Antibody mutations against a Hyphomicrobiales phosphohistidine phosphatase

A single phenylalanine is the only aromatic residue at this site on the target, a phosphohistidine phosphatase from Hyphomicrobiales. The rest of the site is a short stretch of helix and several loops, rich in charged side chains. The binder is an antibody Fv. All structures here are models, so every effect on binding is predicted rather than measured.

Target sequence: MPKLLLLRHAKSDWHSGARTDFERPLNARGREAAEAMGAFMAAEGLAPDLVLCSPSKRTRETLELVAKSLQLPEDVRFPEVLYEENDGDYQAVLRNEAGEARCCLVVGHNPMTYEAALSLAGDGASHDMARLAVKYPSGTLSILEFDAPWAELKTGSGRLTGYVRPADLTS

Starting antibody: VH: EVQLVESGGGLVQPGGSLRLSCAASGFTFLFYNIHWVRQAPGKGLEWVASIQVLLGYTYYADSVKGRFTISADTSKNTAYLQMNSLRAEDTAVYYCARSQSHPLDYWGQGTLVTVSS VL: DIQMTQSPSSLSASVGDRVTITCRASQRIYGNRYLAWYQQKPGKAPKLLIYSASKLQSGVPSRFSGSRSGTDFTLTISSLQPEDFATYYCQQGENPSSRTFGQGTKVEIK

Modelled complex:
Amino acid sequence: MPKLLLLRHAKSDWHSGARTDFERPLNARGREAAEAMGAFMAAEGLAPDLVLCSPSKRTRETLELVAKSLQLPEDVRFPEVLYEENDGDYQAVLRNEAGEARCCLVVGHNPMTYEAALSLAGDGASHDMARLAVKYPSGTLSILEFDAPWAELKTGSGRLTGYVRPADLTS
Amino acid sequence: EVQLVESGGGLVQPGGSLRLSCAASGFTFLFYNIHWVRQAPGKGLEWVASIQVLLGYTYYADSVKGRFTISADTSKNTAYLQMNSLRAEDTAVYYCARSQSHPLDYWGQGTLVTVSS
Amino acid sequence: DIQMTQSPSSLSASVGDRVTITCRASQRIYGNRYLAWYQQKPGKAPKLLIYSASKLQSGVPSRFSGSRSGTDFTLTISSLQPEDFATYYCQQGENPSSRTFGQGTKVEIK
Repeated sequence: MPKLLLLRHAKSDWHSGARTDFERPLNARGREAAEAMGAFMAAEGLAPDLVLCSPSKRTRETLELVAKSLQLPEDVRFPEVLYEENDGDYQAVLRNEAGEARCCLVVGHNPMTYEAALSLAGDGASHDMARLAVKYPSGTLSILEFDAPWAELKTGSGRLTGYVRPADLTS
Repeated sequence: EVQLVESGGGLVQPGGSLRLSCAASGFTFLFYNIHWVRQAPGKGLEWVASIQVLLGYTYYADSVKGRFTISADTSKNTAYLQMNSLRAEDTAVYYCARSQSHPLDYWGQGTLVTVSS
Repeated sequence: DIQMTQSPSSLSASVGDRVTITCRASQRIYGNRYLAWYQQKPGKAPKLLIYSASKLQSGVPSRFSGSRSGTDFTLTISSLQPEDFATYYCQQGENPSSRTFGQGTKVEIK
């Protein structure tokens, strides 16, 4: 039963001096949020056996900070398509790349992370579904479970079993 | 134009030490695992060690644990294999290779290490 | 550690022959993504042929194919060519601390 951990990068720094968007790092709050999310994932036993991470600075830093508490697998990949604007189809990436993984962590960007969560979640607790419908802030984690192989992912094929924002970890 | 260039091989006495380097170019070093694989003269391939460059996770074959240390310097796009307490059975050509997942999709040409009195 | 036992250790075949090399794992291996085949010519570094048990690496001729049945992994060369004289290795790496190669199969052309 495949499980998807869909994580939007944590809050980024608009005044870092980075010369490109690709190189824009996390800010201090984003770093704290990413560490807190990693600790949450470790406490909940959300340990992936595959990581698909956007190659940008802010997604890589999010992953590094999650790794302070959560043991990540050796299999960490950096598909360029996770960074591509407007045409990044995270469902398609998962269908093509996730293979035989039991639990895949994706670290990506909006709108692609949000669109993927919305389109894949066909069912779930009403509280989680309602929050997902509103927004997908920086550092948000969705947890989705599927009855079918990754190659058969389609709109509505998943059950949303968790929706966690960084703000949820401070309350 | 991916390149992996091994250096630092040579003749060393048993009990000695040697450091191999693997200089990488033509790809984003941080996104790959770097491996050392050795081949004794006339023998098969033996995986030695690997490093997941971004996260710093290291892995070793049982035959080299405690004696060899793999590391990476991202500012130089270079991986290293520090070999201590060398034995005659460590004599081999040492290849550097990369992977992003499991397969070793590109290999260097190797550097020879000879451990003998 | 998972042992990978290749058979045969060597073979001789004519140009055009179908060649099959088998690699057997000593334990169950979960999933295909950790299984690869390499070609090594004398004096050269190994070259990746097949990854994920059956996927052909870019630039590798389509006469090469891989398959899996349980703990048995097979490399097939459908029509042997003169340039296929080499030693072939299977590899598994399911546990990142225990990556093992088969002992190799030397293919000689008659």

Numbering runs sequentially along each chain. At the start, heavy-chain F31 and L54 lie against that phenylalanine, target F78, while heavy-chain L55 and Y57 meet target L72. Light-chain R33 and R99 form salt bridges with target D75 and E74, respectively. Each mutant is compared with the reference, meaning the best design so far.

1. The first mutant combines heavy-chain L to F at position 54, heavy-chain H to F at position 102 and light-chain Y to F at position 30. The calculation favors it, and it becomes the reference. In CDR-H2, L54 touches target E64 and F78, and the larger F54 also reaches R60 and L63. Neither of the other new rings makes a steady contact. Better coverage of the helix is a plausible explanation, but this mutant cannot separate the three mutations.

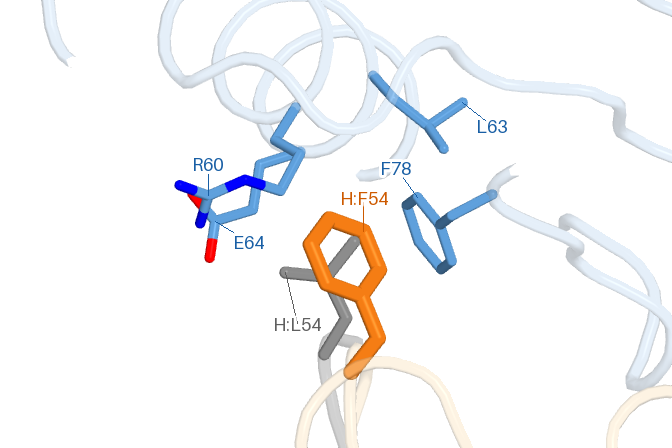
Heavy-chain L to F at position 54 beside target R60, L63, E64 and F78, with the old side chain gray, the new one orange and target residues blue. Throughout, dashed lines are the polar contacts of just the one model drawn; the text counts only contacts that most of the models share.

2. Light-chain P to N at position 96 is strongly disfavored. The CDR-L3 proline rests against target E74, whereas asparagine only grazes it. A polar amide probably makes a poor substitute for a compact nonpolar surface here, so proline stays.

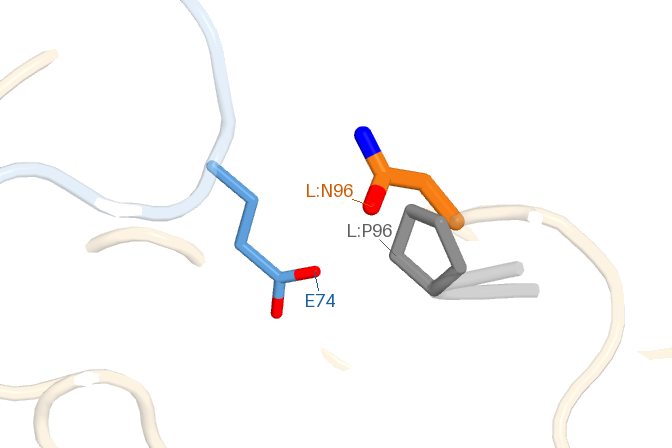
Light-chain P to N at position 96, next to target E74.

3. Heavy-chain P to S at position 103 is favored by the calculation and carried forward. Neither residue has a steady contact with the target. Nearby, however, heavy-chain S101 gains hydrogen bonds to target D75 and R77, and light-chain R33 gains a salt bridge to target D49. Removing proline's backbone restraint may let CDR-H3 settle into a better position.

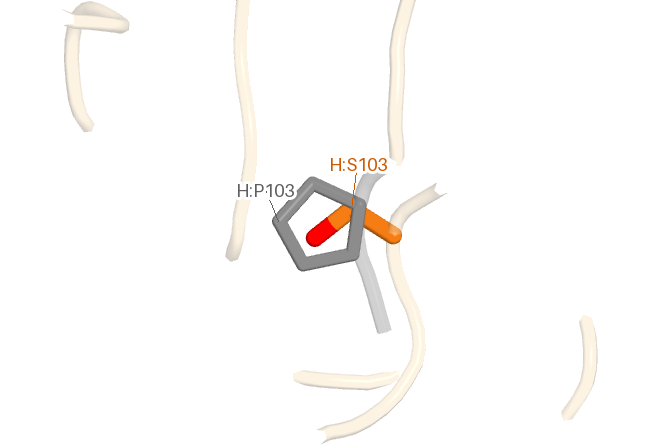
Heavy-chain P to S at position 103, with no target residue close enough to draw.

4. With heavy-chain S to V at position 101, the mutant is heavily disfavored. Valine leans against target R77 but has no hydroxyl to keep serine's hydrogen bonds to D75 and R77. Light-chain R33 also loses its hold on target D49. This charged stretch of loop seems to need a polar partner, and the reference keeps serine.

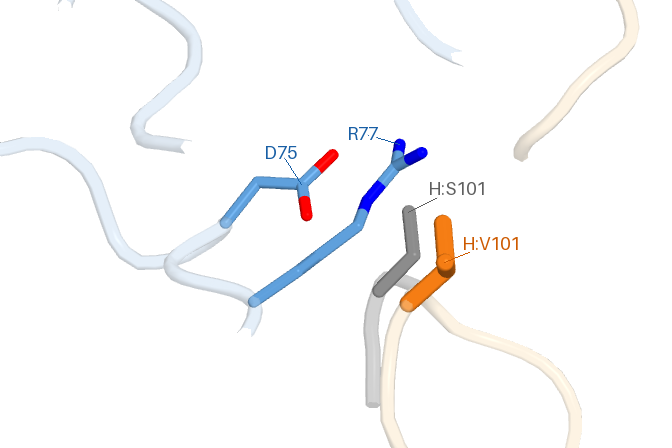
Heavy-chain S to V at position 101, with target D75 and R77.

5. Three heavy-chain mutations come together: L to E at position 30, Q to A at position 52 and L to V at position 55. The calculation strongly disfavors the set, which is dropped. In the reference, L30 brushes target R60, Q52 touches E74, and L55 covers E64, A67 and L72. The mutant cannot be placed reliably on the target, so there are no new contacts to interpret and no way to single out a cause.

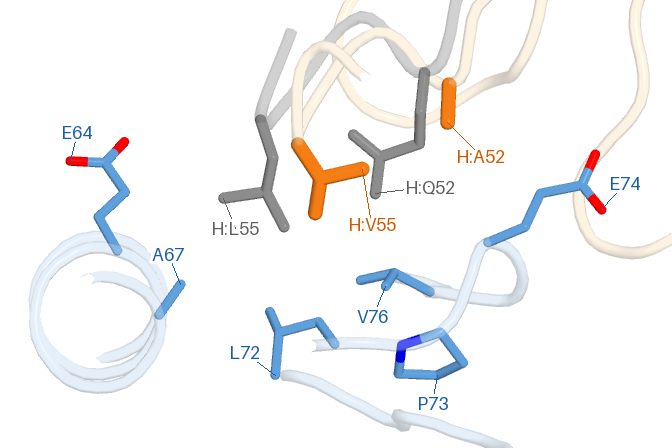
Heavy-chain L to V at position 55 and Q to A at position 52, with target E64, A67, L72, P73, E74 and V76.

6. Heavy-chain F to I at position 54 is disfavored, and F54 remains. Isoleucine still meets target R60, E64 and F78 but no longer reaches L63, and the neighboring heavy-chain L55 loses target A67. Both side chains are hydrophobic, so the ring's advantage probably lies in its size and shape.

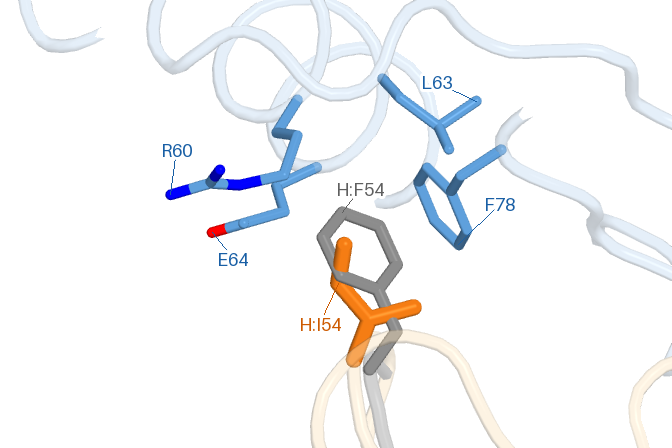
Heavy-chain F to I at position 54, among target R60, L63, E64 and F78.

7. The calculation favors light-chain F to E at position 30, making this mutant the reference. Neither CDR-L1 side chain touches the target steadily. Heavy-chain F102 now meets target D75, and light-chain R33 lies against target E100 and near R102. R33 gives up its bonds to target D75 and the D49 backbone, while heavy-chain N33 loses its hydrogen bond to target E74. Glutamate might offset the nearby positive charges, but this mixed exchange of contacts does not clearly explain the gain.

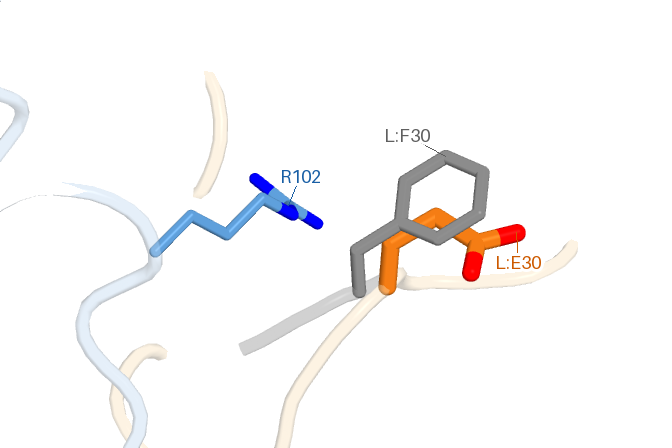
Light-chain F to E at position 30, with target R102.

8. Heavy-chain S to I at position 101 is disfavored by a wide margin and discarded. Like valine, isoleucine replaces the hydrogen bonds to target D75 and R77 with simple contact against R77. The flanking heavy-chain Q100 and F102 lose their contacts too. Extra nonpolar bulk apparently cannot make up for the hydroxyl.

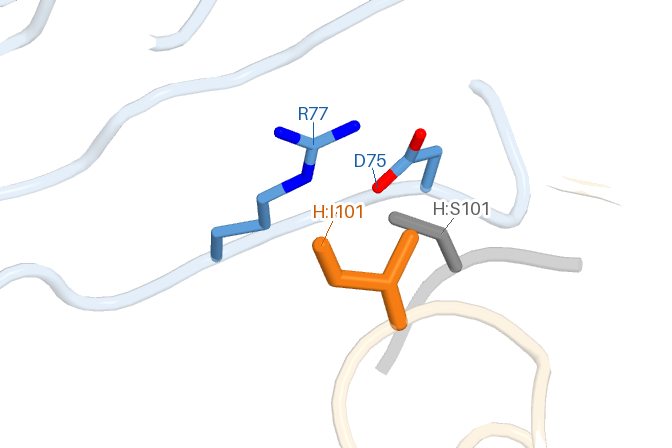
Heavy-chain S to I at position 101, facing target D75 and R77.

9. This mutant carries heavy-chain F to D at position 31, heavy-chain F to H at position 102 and light-chain Q to Y at position 57. It is disfavored, and none of the three is kept. In CDR-H1, F31 spans target P55, R60 and F78. Aspartate forms a salt bridge with R60 and still touches F78, but loses P55. Heavy-chain H102 adds a hydrogen bond to target D75, and light-chain position 57 stays out of contact. The new polar bonds may not repay the lost ring surface, though the mutations cannot be judged separately.

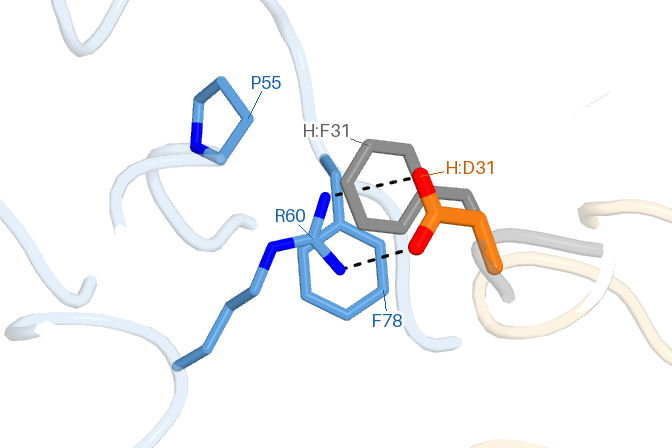
Heavy-chain F to D at position 31, with target P55, R60 and F78.

10. Light-chain R to F at position 33 is sharply disfavored, so arginine stays. It forms a salt bridge with target D49, lies along E100 and hydrogen-bonds to E100 through its own backbone. Phenylalanine touches only target R77, and heavy-chain S101 loses its hydrogen bonds as well. A long, positive side chain seems to suit this acidic area despite the nearby target R102.

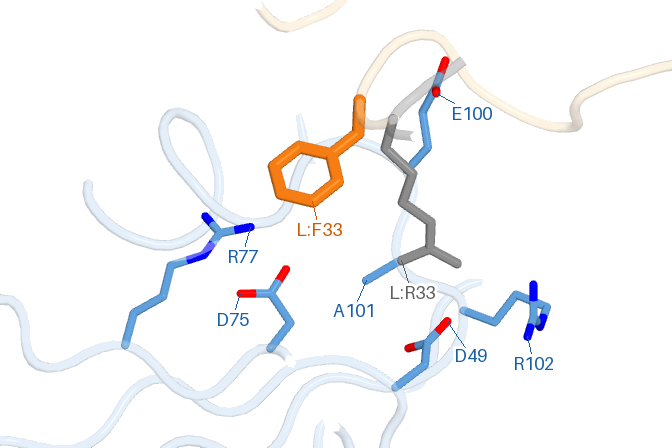
Light-chain R to F at position 33, amid target D49, D75, R77, E100 and R102.

11. In the heavy chain, F to T at position 31, Y to K at position 57 and F to H at position 102 are together strongly disfavored. Threonine retains target F78 but loses P55 and R60. Y57 lies against target L72 and hydrogen-bonds to its backbone, whereas lysine merely skims Q71. H102 has only faint contact with target E74 and D75. With several contacts weakened at once, the cause is uncertain, and the reference stands.

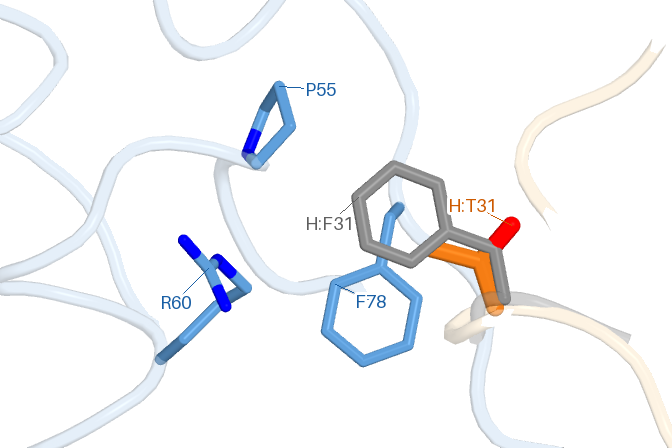
Heavy-chain F to T at position 31, near target P55, R60 and F78.

12. The calculation disfavors heavy-chain Q to K at position 52, so glutamine is retained. It only brushes target E74 and V76, while lysine hydrogen-bonds to the E74 backbone and rests on V76. However, heavy-chain Y57 loses its hold on target L72, and heavy-chain L55 loses target E64. The local gain seems to come at the expense of the rest of CDR-H2.

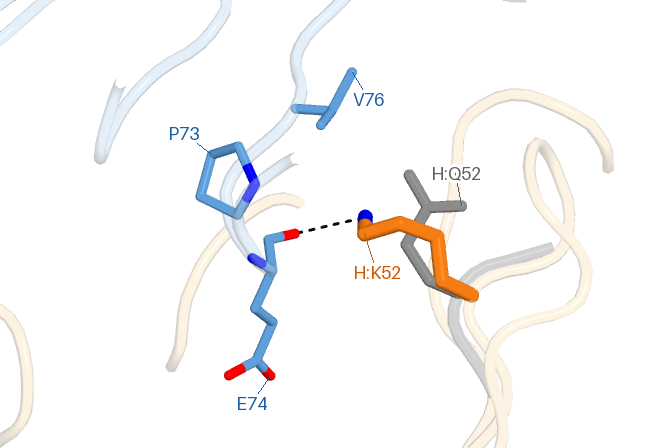
Heavy-chain Q to K at position 52, beside target P73, E74 and V76.

13. Light-chain N to F at position 32 is disfavored and left behind. The hydrogen bond from this residue's backbone to target E100 survives, and the ring adds contact with E100. Next door, light-chain R33 loses its own E100 contacts and comes close to the like-charged target R77. The ring may be crowding out a more useful neighbor.

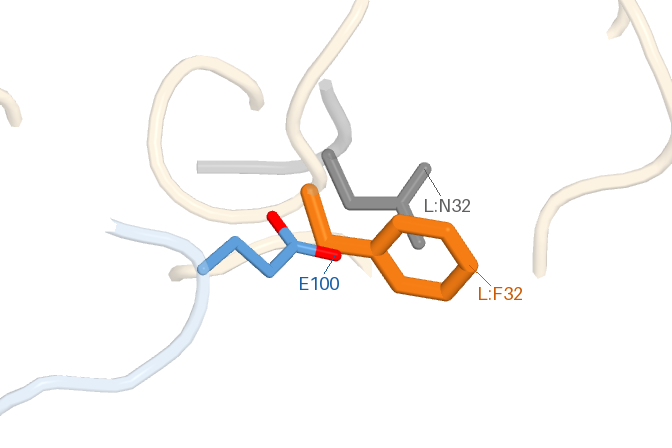
Light-chain N to F at position 32, next to target E100.

14. Heavy-chain P in place of S at position 101 is disfavored, though less severely than valine or isoleucine. Proline touches both target D75 and R77, which may soften the loss, but it hydrogen-bonds to neither. Serine stays, and again its hydroxyl looks like the reason.

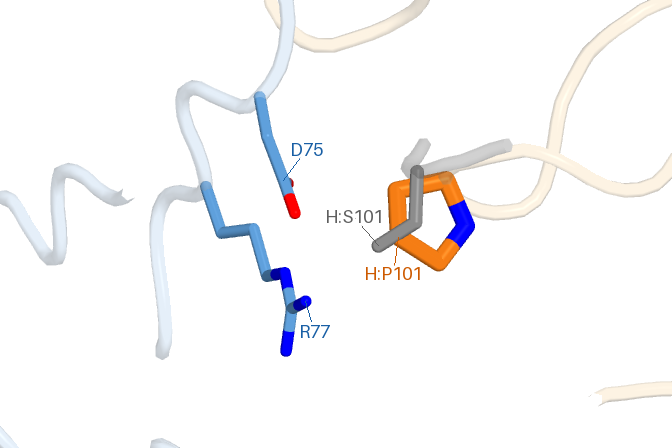
Heavy-chain S to P at position 101, with target D75 and R77.

15. The calculation strongly disfavors heavy-chain L to F at position 55. Leucine contacts target E64 and L72, and phenylalanine extends to L63, A67 and V76 as well. Meanwhile, heavy-chain F54 loses target L63, and heavy-chain Y57 loses both its hydrogen bond and its side-chain contact with target L72. The ring probably displaces its neighbors, and leucine is kept.

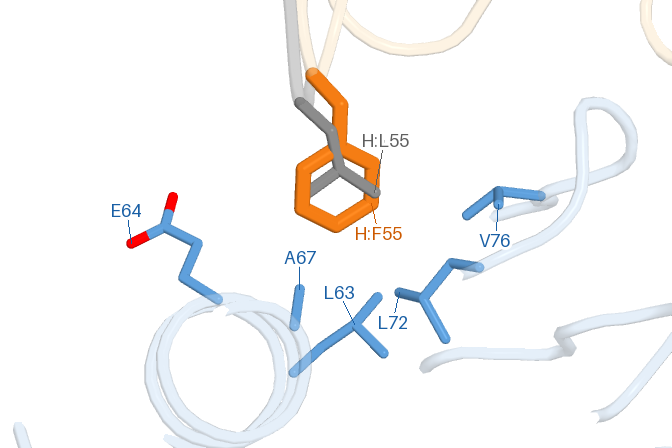
Heavy-chain L to F at position 55, among target L63, E64, A67, L72 and V76.

16. Light-chain G to E at position 31 is neither favored nor disfavored, leaving the reference unchanged. Glycine hardly reaches target E100. Glutamate lies against it, but puts negative charge near both E100 and D49. Light-chain R33 regains its bonds to target D75 and the D49 backbone, while several heavy-chain contacts disappear. The gains and losses may simply cancel.

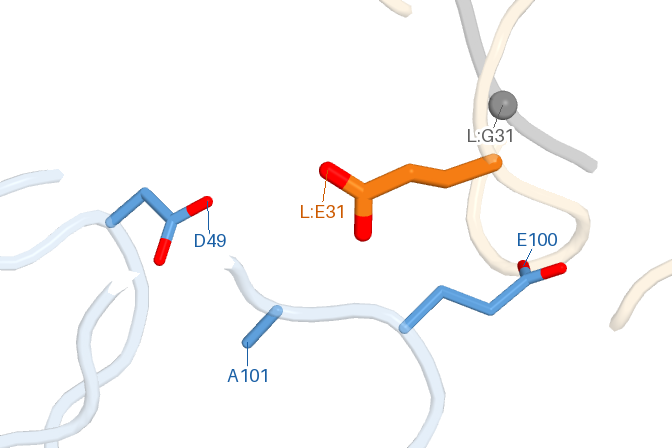
Light-chain G to E at position 31, near target D49, E100 and A101.

17. Heavy-chain L to G at position 30, heavy-chain Y to R at position 57 and light-chain P to V at position 96 together come out about level with the reference and are not adopted. Position 30 trades a marginal contact with target R60 for one with F78. Arginine keeps the hydrogen bond to the target L72 backbone, though not tyrosine's packing. Valine preserves the contact with target E74 that asparagine largely loses. Retaining these interactions may explain the tie, but opposing effects could be hidden in the combination.

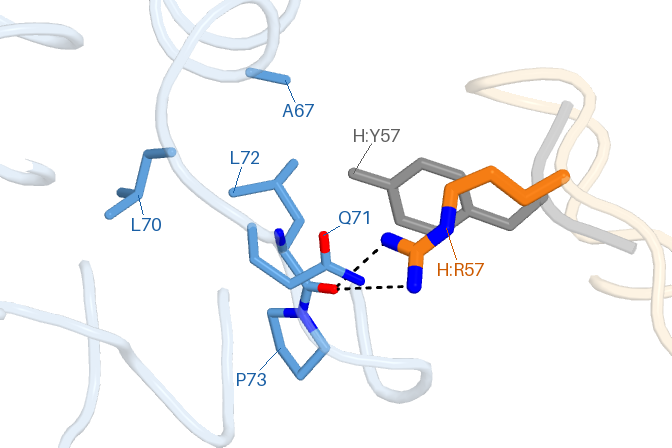
Heavy-chain Y to R at position 57, with target A67, L70, Q71, L72 and P73.

The best design overall is mutant 7, which the calculation strongly favors over the start and models with a confident interface. It carries heavy-chain F54, F102 and S103, plus light-chain E30.

Final antibody: VH: EVQLVESGGGLVQPGGSLRLSCAASGFTFLFYNIHWVRQAPGKGLEWVASIQVFLGYTYYADSVKGRFTISADTSKNTAYLQMNSLRAEDTAVYYCARSQSFSLDYWGQGTLVTVSS VL: DIQMTQSPSSLSASVGDRVTITCRASQRIEGNRYLAWYQQKPGKAPKLLIYSASKLQSGVPSRFSGSRSGTDFTLTISSLQPEDFATYYCQQGENPSSRTFGQGTKVEIK

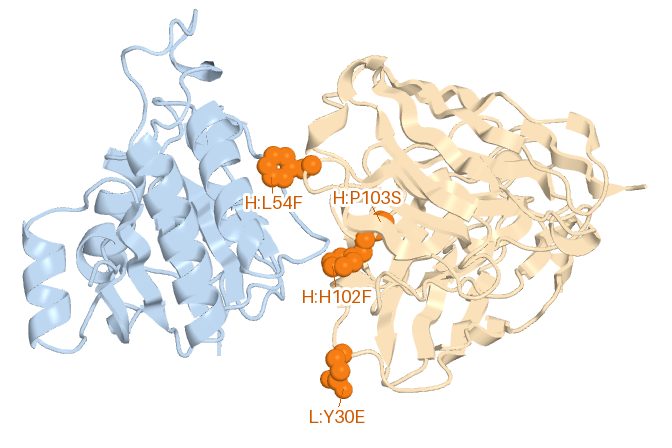
The whole final complex, with the target pale blue, the binder pale orange and side chains that differ from the start as orange spheres.

Over the target surface formed by P55, R60, L63, E64 and F78, the predictions favor aromatic cover from heavy-chain F54 and probably F31, although F31 is only replaced in combinations. Beside them, they prefer leucine to a larger ring at heavy-chain position 55, and a side chain at heavy-chain position 57 that can hydrogen-bond to the target L72 backbone.

Along the charged loops, they favor a small hydroxyl at heavy-chain position 101 for target D75 and R77, with serine over proline at 103. They also favor light-chain R33 for target D49 and E100, and a compact nonpolar residue at light-chain position 96 against target E74. The salt bridge from light-chain R99 to E74 persists but is never tested. Just outside the interface, glutamate is preferred to phenylalanine at light-chain position 30.

The predictions argue against nonpolar replacements for heavy-chain S101 or light-chain R33. They also argue against larger side chains that gain contacts while their neighbors lose them, as at heavy-chain positions 52 and 55 and light-chain position 32.